The starting design is a nanobody modelled against a bacterial DUF4253 domain-containing protein, where it lies across a largely helical surface using CDR2, CDR3 and one face of its framework.

Target sequence: MSWPHSEIERLTAQYGTVPPPWIPYPEFHPLSAFWRMGGGEGHIMLWGQWWDSRHWDEAQRLAYFRTFPPPPRWLLWVGDAIWGSDSDDELEEDAVLERLEGLGFGSRAEFLADWEDERWE

Starting nanobody: EVQLVESGGGLVQPGGSLTLSCAASGFTISSYDMAWYRQAPGKKRELVAYIYPGGLALYMKSVKGRFTISRDNAKNSVYLQMNSLRAEDTAVYYCAAIQFRYARYYWGQGTLVTVSS

Predicted structure:
């Protein structure tokens, strides 16, 4: 069995599902080069393929992120994961953050502060 | 063919300014996140500034207040205005286009910025 299926099986055995990026790699900023040219590229690509293969509705997508609550710096990534496939148009960022805040995932202020925090890799 | 081409790099004195440009071809940037990264000799590539499709612009603290990222979807281009340049800003600057939903990543070849007296 080849990648990505063998890696999906390994992650599922370890975590019960394919986890979002901040679970196996909590120290990295979502926009770190780690995800594009470092050790995280494989996970992001695998996660994207796996996510699309679920064909989940909004409620199921939300339930996934309630199981694995995102750090505030990941909120716009999460918004794209939940709603980006439901529309041909780009999601407006402030509207996405407001919607996520109303659902209990954190505030716009928390997103901005965490996003800019230089402690992340 | 998909390309991102950076330009505008060069030698500048401390306190000076430069504008970097990034022109995209082979795709339209309107639905992409756009970013500038930089890599100094012996260092890993680091994020500098990021701009979302809707125009929200965010910056790492080392450049906030000095650098401005902007995008012009009609010209299929993204820009980095760099003011109050310091020696530690010396690096190769890379433009990137990112679309997470489709696992699409494009990188430019880079443009060198040298800040030296």
């Amino acid at each position: 069995m080849s990648w990505p299926h063998s890696e999906i099986e390994r992650l599922t055995a370890q975590y019960g599902t394919v986890p979002p990026p901040w679970i196996p790699y909590p120290e990295f900023h979502p926009l770190s080069a780690f995800w594009r040219m470092g050790g995280g590229e494989g996970h992001i690509m695998l996660w994207g393929q796996w996510w699309d293969s679920r064909h989940w509705d909004e409620a199921q997508r939300l339930a996934y992120f309630r199981t694995f609550p995102p750090p505030p710096r990941w909120l716009l990534w999460v918004g794209d994961a939940i709603w980006g496939s439901d529309s041909d148009d780009e999601l407006e960022e402030d509207a996405v953050l407001e919607r996520l805040e109303g659902l209990g995932f954190g505030s716009r202020a928390e997103f901005l502060a965490d996003w800019e925090d230089e402690r992340w890799e | 063919e998909v390309q991102l081409v950076e330009s505008g790099g060069g030698l500048v004195q401390p306190g000076g300014s430069l504008t970097l440009s990034c022109a995209a071809s082979g795709f339209t940037i309107s639905s992409y996140d756009m970013a500038w990264y930089r890599q100094a000799p012996g260092k890993k590539r680091e994020l500098v500034a990021y701009i979302y499709p809707g125009g929200l612009a965010l910056y790492m603290k080392s450049v906030k207040g000095r650098f401005t990222i902007s995008r012009d979807n009609a010209k299929n281009s993204v820009y980095l205005q760099m003011n109050s340049l310091r020696a530690e800003d010396t690096a190769v600057y890379y433009c990137a286009a990112i679309q997470f939903r489709y696992a699409r990543y494009y990188w430019g070849q880079g443009t060198l910025v040298t800040v030296s007296s």

Residues are numbered sequentially along each chain, not by an antibody scheme. All structures and mutation effects here come from computation, not from experiment.

The nanobody's L47, Y50, L58 and M60 cover a hydrophobic patch formed by target L31, F111 and W115. In CDR2, Y52 rests against target L76 and E93. In CDR3, F100 meets target W77 and R101 forms a salt bridge with target D80. Each variant is compared with the reference, the best design so far.

The Y52W mutation in CDR2 is predicted to weaken binding. Tryptophan keeps the contacts with target L76 and E93 and spreads onto F111 and W115, but loses tyrosine's hydrogen bond to W115. Binder L47 also leaves that residue, suggesting that the larger ring disturbs the surrounding fit.

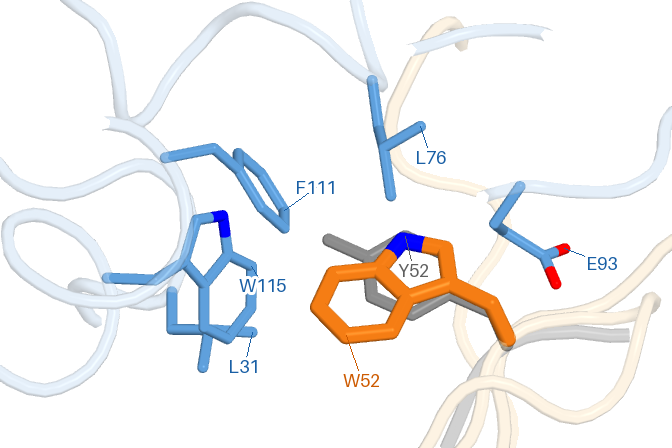
Y52W is shown with the old side chain in gray, the new one in orange, and target L76, E93, F111 and W115 in blue. Only one of the repeated predictions is pictured each time, with dashes for its possible hydrogen bonds; the text goes by what most predictions agree on, which may be fewer bonds.

In CDR1, S30N is predicted to be neutral. Serine only grazes target E90 and asparagine finds no lasting partner, so little seems to be at stake.

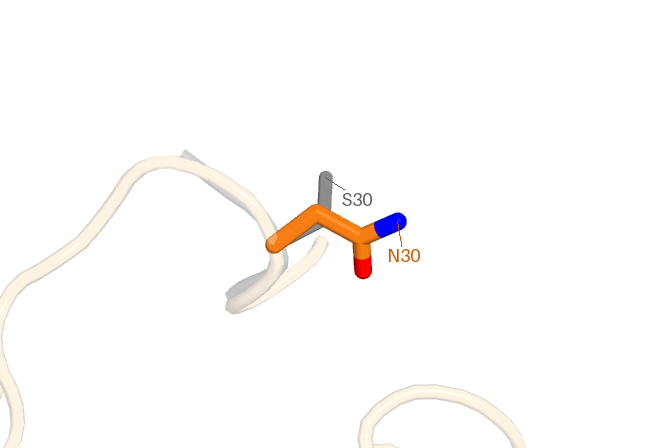
S30N is shown with no target residue near enough to draw.

The L56H variant ranks about level with the reference. Histidine lies against target E93, as this CDR2 leucine does. Binder G54 loses its backbone hydrogen bond to that glutamate while M60 gains contacts with target H29 and E118, changes that may offset each other.

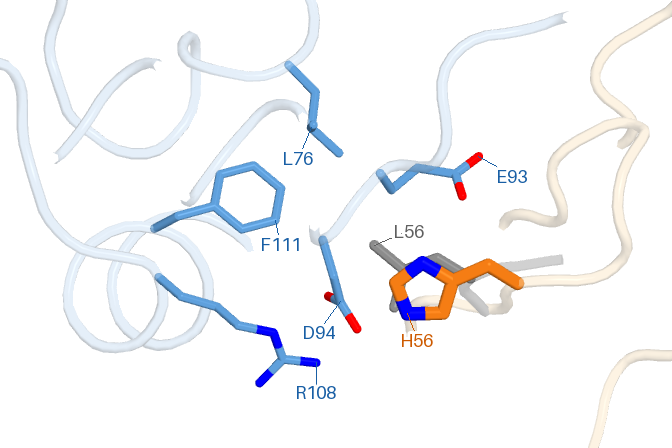
L56H is shown near target E93, D94 and R108.

With Y52I, the predicted effect is strongly negative. Tyrosine touches target L76 and E93 and hydrogen-bonds to W115, whereas the isoleucine variant cannot be placed reliably on the target. A short, branched side chain may be a poor substitute for the ring, but there are no dependable contacts to confirm this.

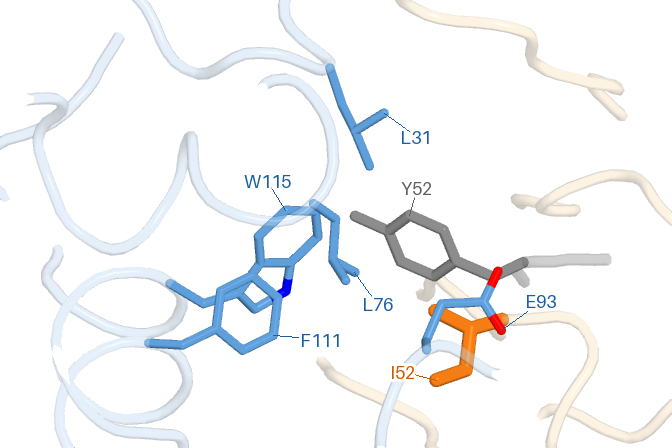
Y52I is shown with target L76, E93 and W115.

S31A leaves predicted binding essentially unchanged. Removing this CDR1 hydroxyl costs only a glancing contact with target E90, which apparently contributes little.

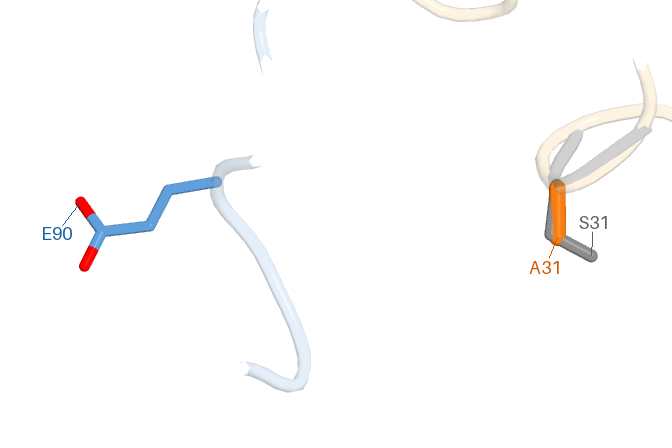
S31A is shown beside target E90.

In CDR3, Y105R has a neutral predicted effect. Arginine preserves tyrosine's contact with target R36, adds a hydrogen bond to its backbone and forms a salt bridge with target E41. Exposed polar interactions often barely repay the cost of shedding water, which may explain why they bring no gain.

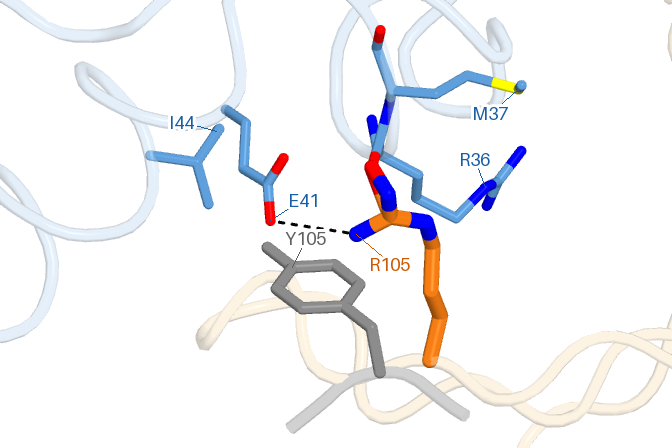
Y105R is shown with target R36, M37, E41 and I44.

L58V is predicted to diminish binding. This CDR2 leucine spans target F111 and W115, but the shorter valine reaches only W115. Poorer coverage of the aromatic patch is a likely cause, although binder R101 also loses a hydrogen bond to the backbone of target G84.

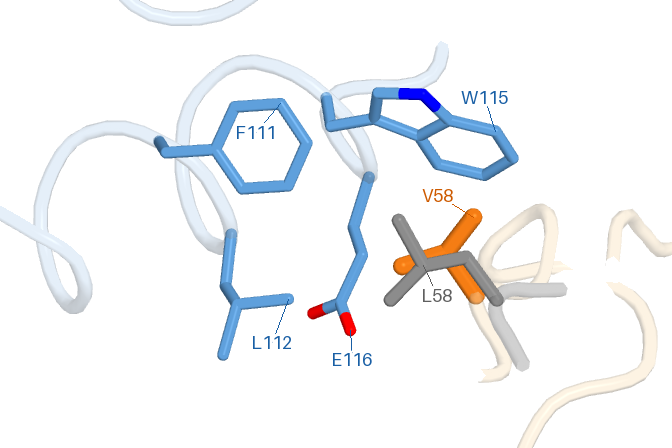
L58V is shown with target F111, L112 and W115.

The CDR3 mutation F100P ranks better and is carried forward in the new reference. Phenylalanine lies against target W77, while proline only brushes I44 and W77, and the bond from binder R101 to target G84 disappears. These contacts do not explain the gain. Proline restricts the backbone, so it may hold the loop in a suitable shape.

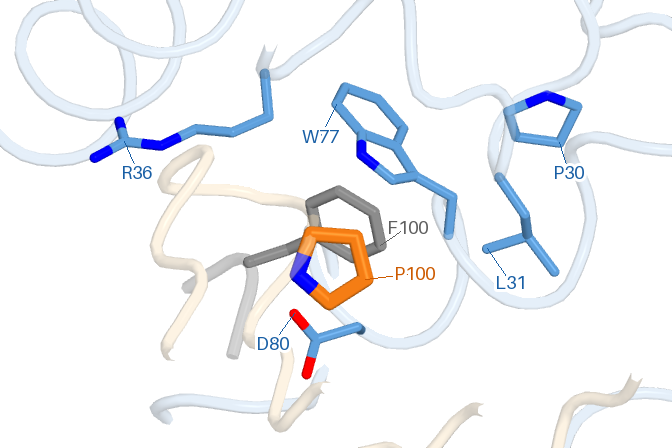
F100P is shown among target L31, R36 and W77.

At the adjacent position, R101P is predicted to be neutral, so arginine stays. In the reference, it touches target W47 and A81 and forms salt bridges with D52 and D80. Proline gives up the charge pairs but nestles against target W47, W77, D80 and A81, apparently an even trade.

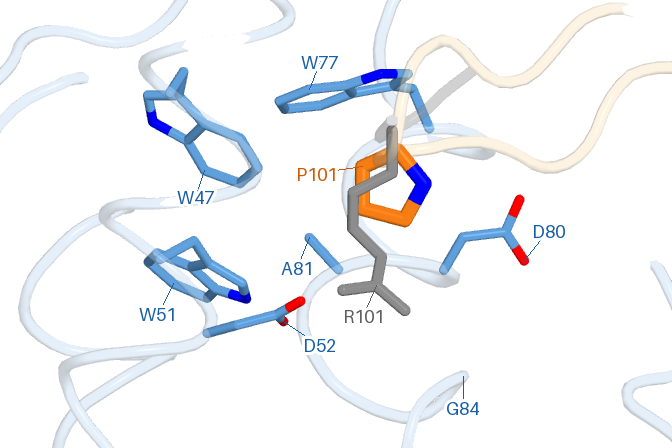
R101P is shown with target W47, D52, W77, D80 and A81.

Y52F is predicted to be deleterious. Both rings contact target L76 and E93, and tyrosine shows no hydrogen bond in this reference, so the contacts offer no clear explanation. Since only the hydroxyl is removed, a polar group on the ring probably matters here.

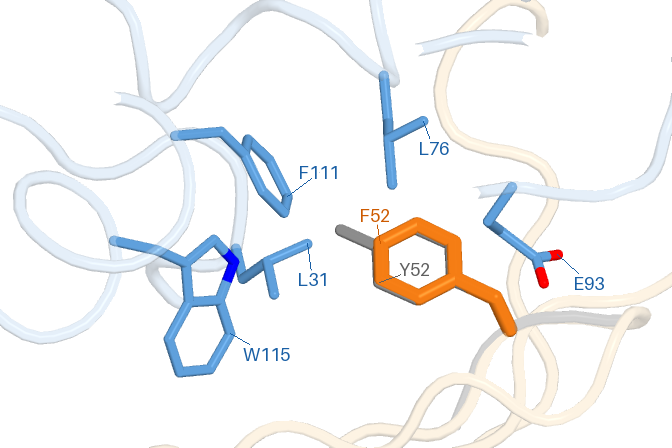
Y52F is shown near target L76, E93 and W115.

The L56R variant ranks much the same as the reference. Arginine exchanges leucine's contact with target E93 for a salt bridge with D94, but also approaches the positively charged target R108. Attraction and repulsion may cancel, and binder G54 again loses its backbone hydrogen bond.

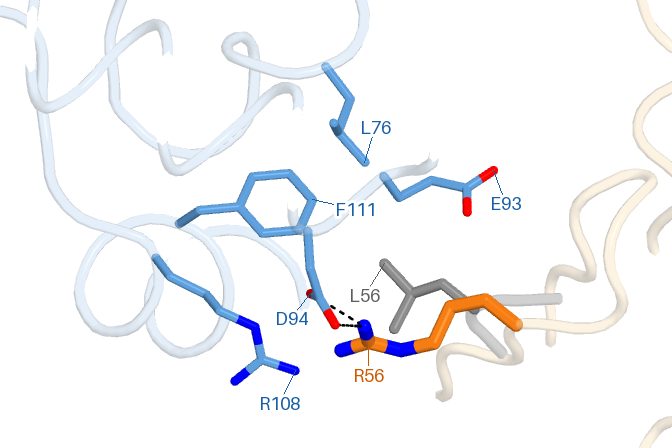
L56R is shown with target E93, D94 and R108.

R104V in CDR3 is predicted to boost binding, and it joins F100P in the reference. Neither arginine nor valine makes sustained contact with the target. The changes appear in the framework: binder M60 moves from target W115 to E118, K61 meets target E116, and the S62 backbone hydrogen-bonds to target E118. The benefit is presumably indirect, perhaps through loop shape or the angle at which the nanobody sits.

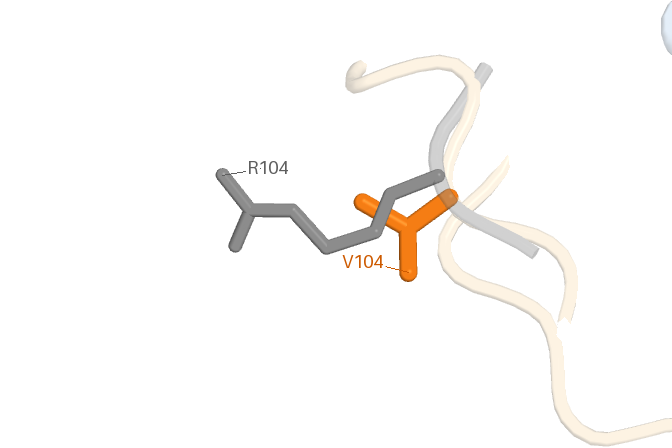
R104V is shown with no target residue within drawing range.

Y52H makes little difference to predicted binding, and tyrosine is retained. Histidine loses the contact with target L76 and the hydrogen bond to W115, which is present in this reference, but forms its own hydrogen bond to target E93. This fits a preference for a modestly sized ring with a polar group.

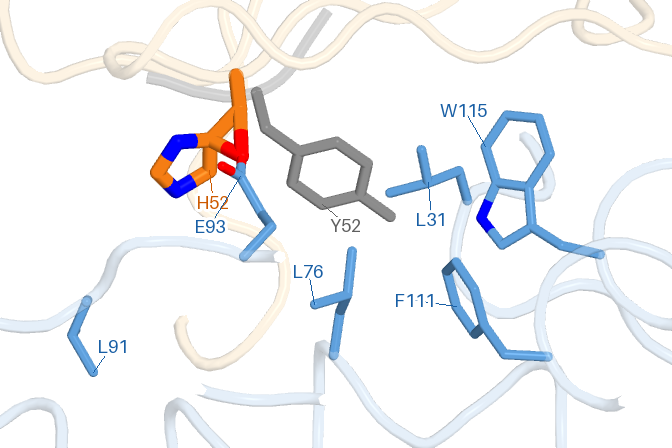
Y52H is shown among target L76, E93 and W115.

Y52W, now made alongside F100P and R104V, is predicted to weaken binding greatly. As before, tryptophan adds packing against target F111 and W115 at the expense of the hydrogen bond, and here binder M60 also parts from target E118. Although tryptophan has a polar group, its bulk or geometry seems unsuited to the site. Touching more residues need not mean fitting better.

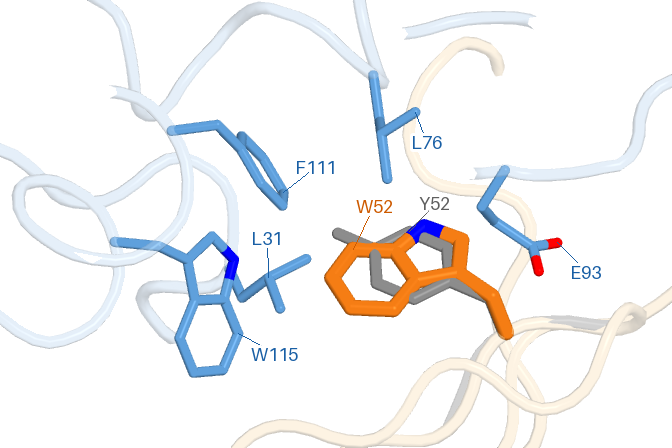
Y52W is shown with target L76, E93, F111 and W115.

The L58Y variant ranks far worse. Leucine now covers target F111, L112 and W115, whereas tyrosine lies against L31 and W115. Despite some new contacts nearby, binder L47 and Y50 both lose target W115, and binder Y37 loses its hydrogen bond to the backbone of target L31. The ring probably crowds its neighbours off the patch. Together with L58V, this suggests a narrow tolerance for size and shape.

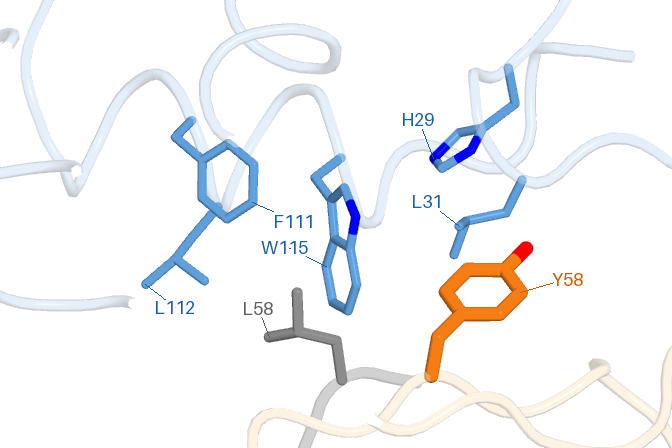
L58Y is shown with target L31, F111, L112 and W115.

L56Y is predicted to strengthen binding and is kept. Tyrosine maintains the contact with target E93 and extends to D94, both lying against it and hydrogen-bonding to it. Binder M60 gains contacts with target H29, W115 and E116, although binder Y52 and G54 lose their hydrogen bonds and L58 leaves target L112. Tyrosine may suit the site because it reaches farther than histidine without bringing arginine's charge near target R108.

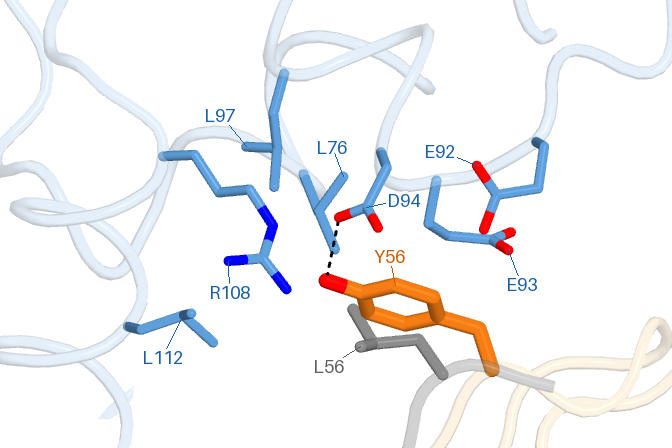
L56Y is shown with target E93, D94, L97 and R108.

The best design overall combines L56Y, F100P and R104V. It ranks far better than the starting nanobody, and its interface is predicted with confidence.

Final nanobody: EVQLVESGGGLVQPGGSLTLSCAASGFTISSYDMAWYRQAPGKKRELVAYIYPGGYALYMKSVKGRFTISRDNAKNSVYLQMNSLRAEDTAVYYCAAIQPRYAVYYWGQGTLVTVSS

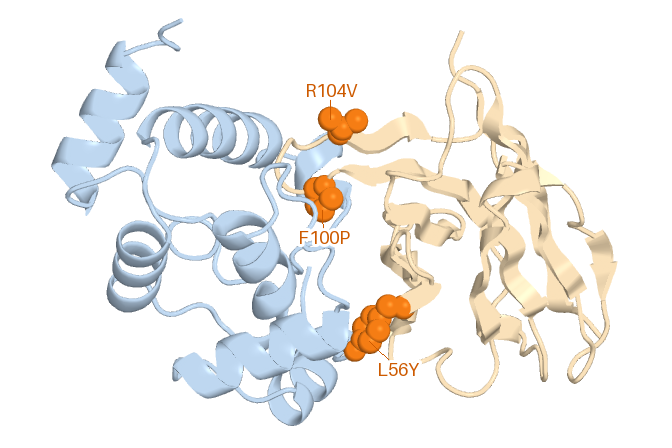
The final complex is shown with the target in pale blue, the nanobody in pale orange, and the side chains changed by L56Y, F100P and R104V as orange spheres.

The predictions favor a binder that covers the target's L31, F111 and W115 with closely fitted hydrophobic side chains. Binder L47, Y50, L58 and M60 supply these, and at position 58 leucine is preferred to both the smaller valine and the larger tyrosine. Beside target L76 and E93, binder position 52 does best with a single aromatic ring bearing a polar group, either tyrosine or histidine. At position 56, the preference is for tyrosine, an uncharged hydrogen-bond donor long enough to reach target D94. Framework residues K61, S62 and K64 extend the modelled interface over target E116 and E118, though no mutation tests them directly.

In CDR3, the predictions favor proline at 100 and valine at 104, probably for their influence on the loop, while positions 101 and 105, like 30 and 31 in CDR1, tolerate the substitutions tried. The changes to avoid are enlarging, removing or stripping the polarity from the ring at 52, and resizing the leucine at 58. Adding a salt bridge at 56 or 105 brings no predicted advantage.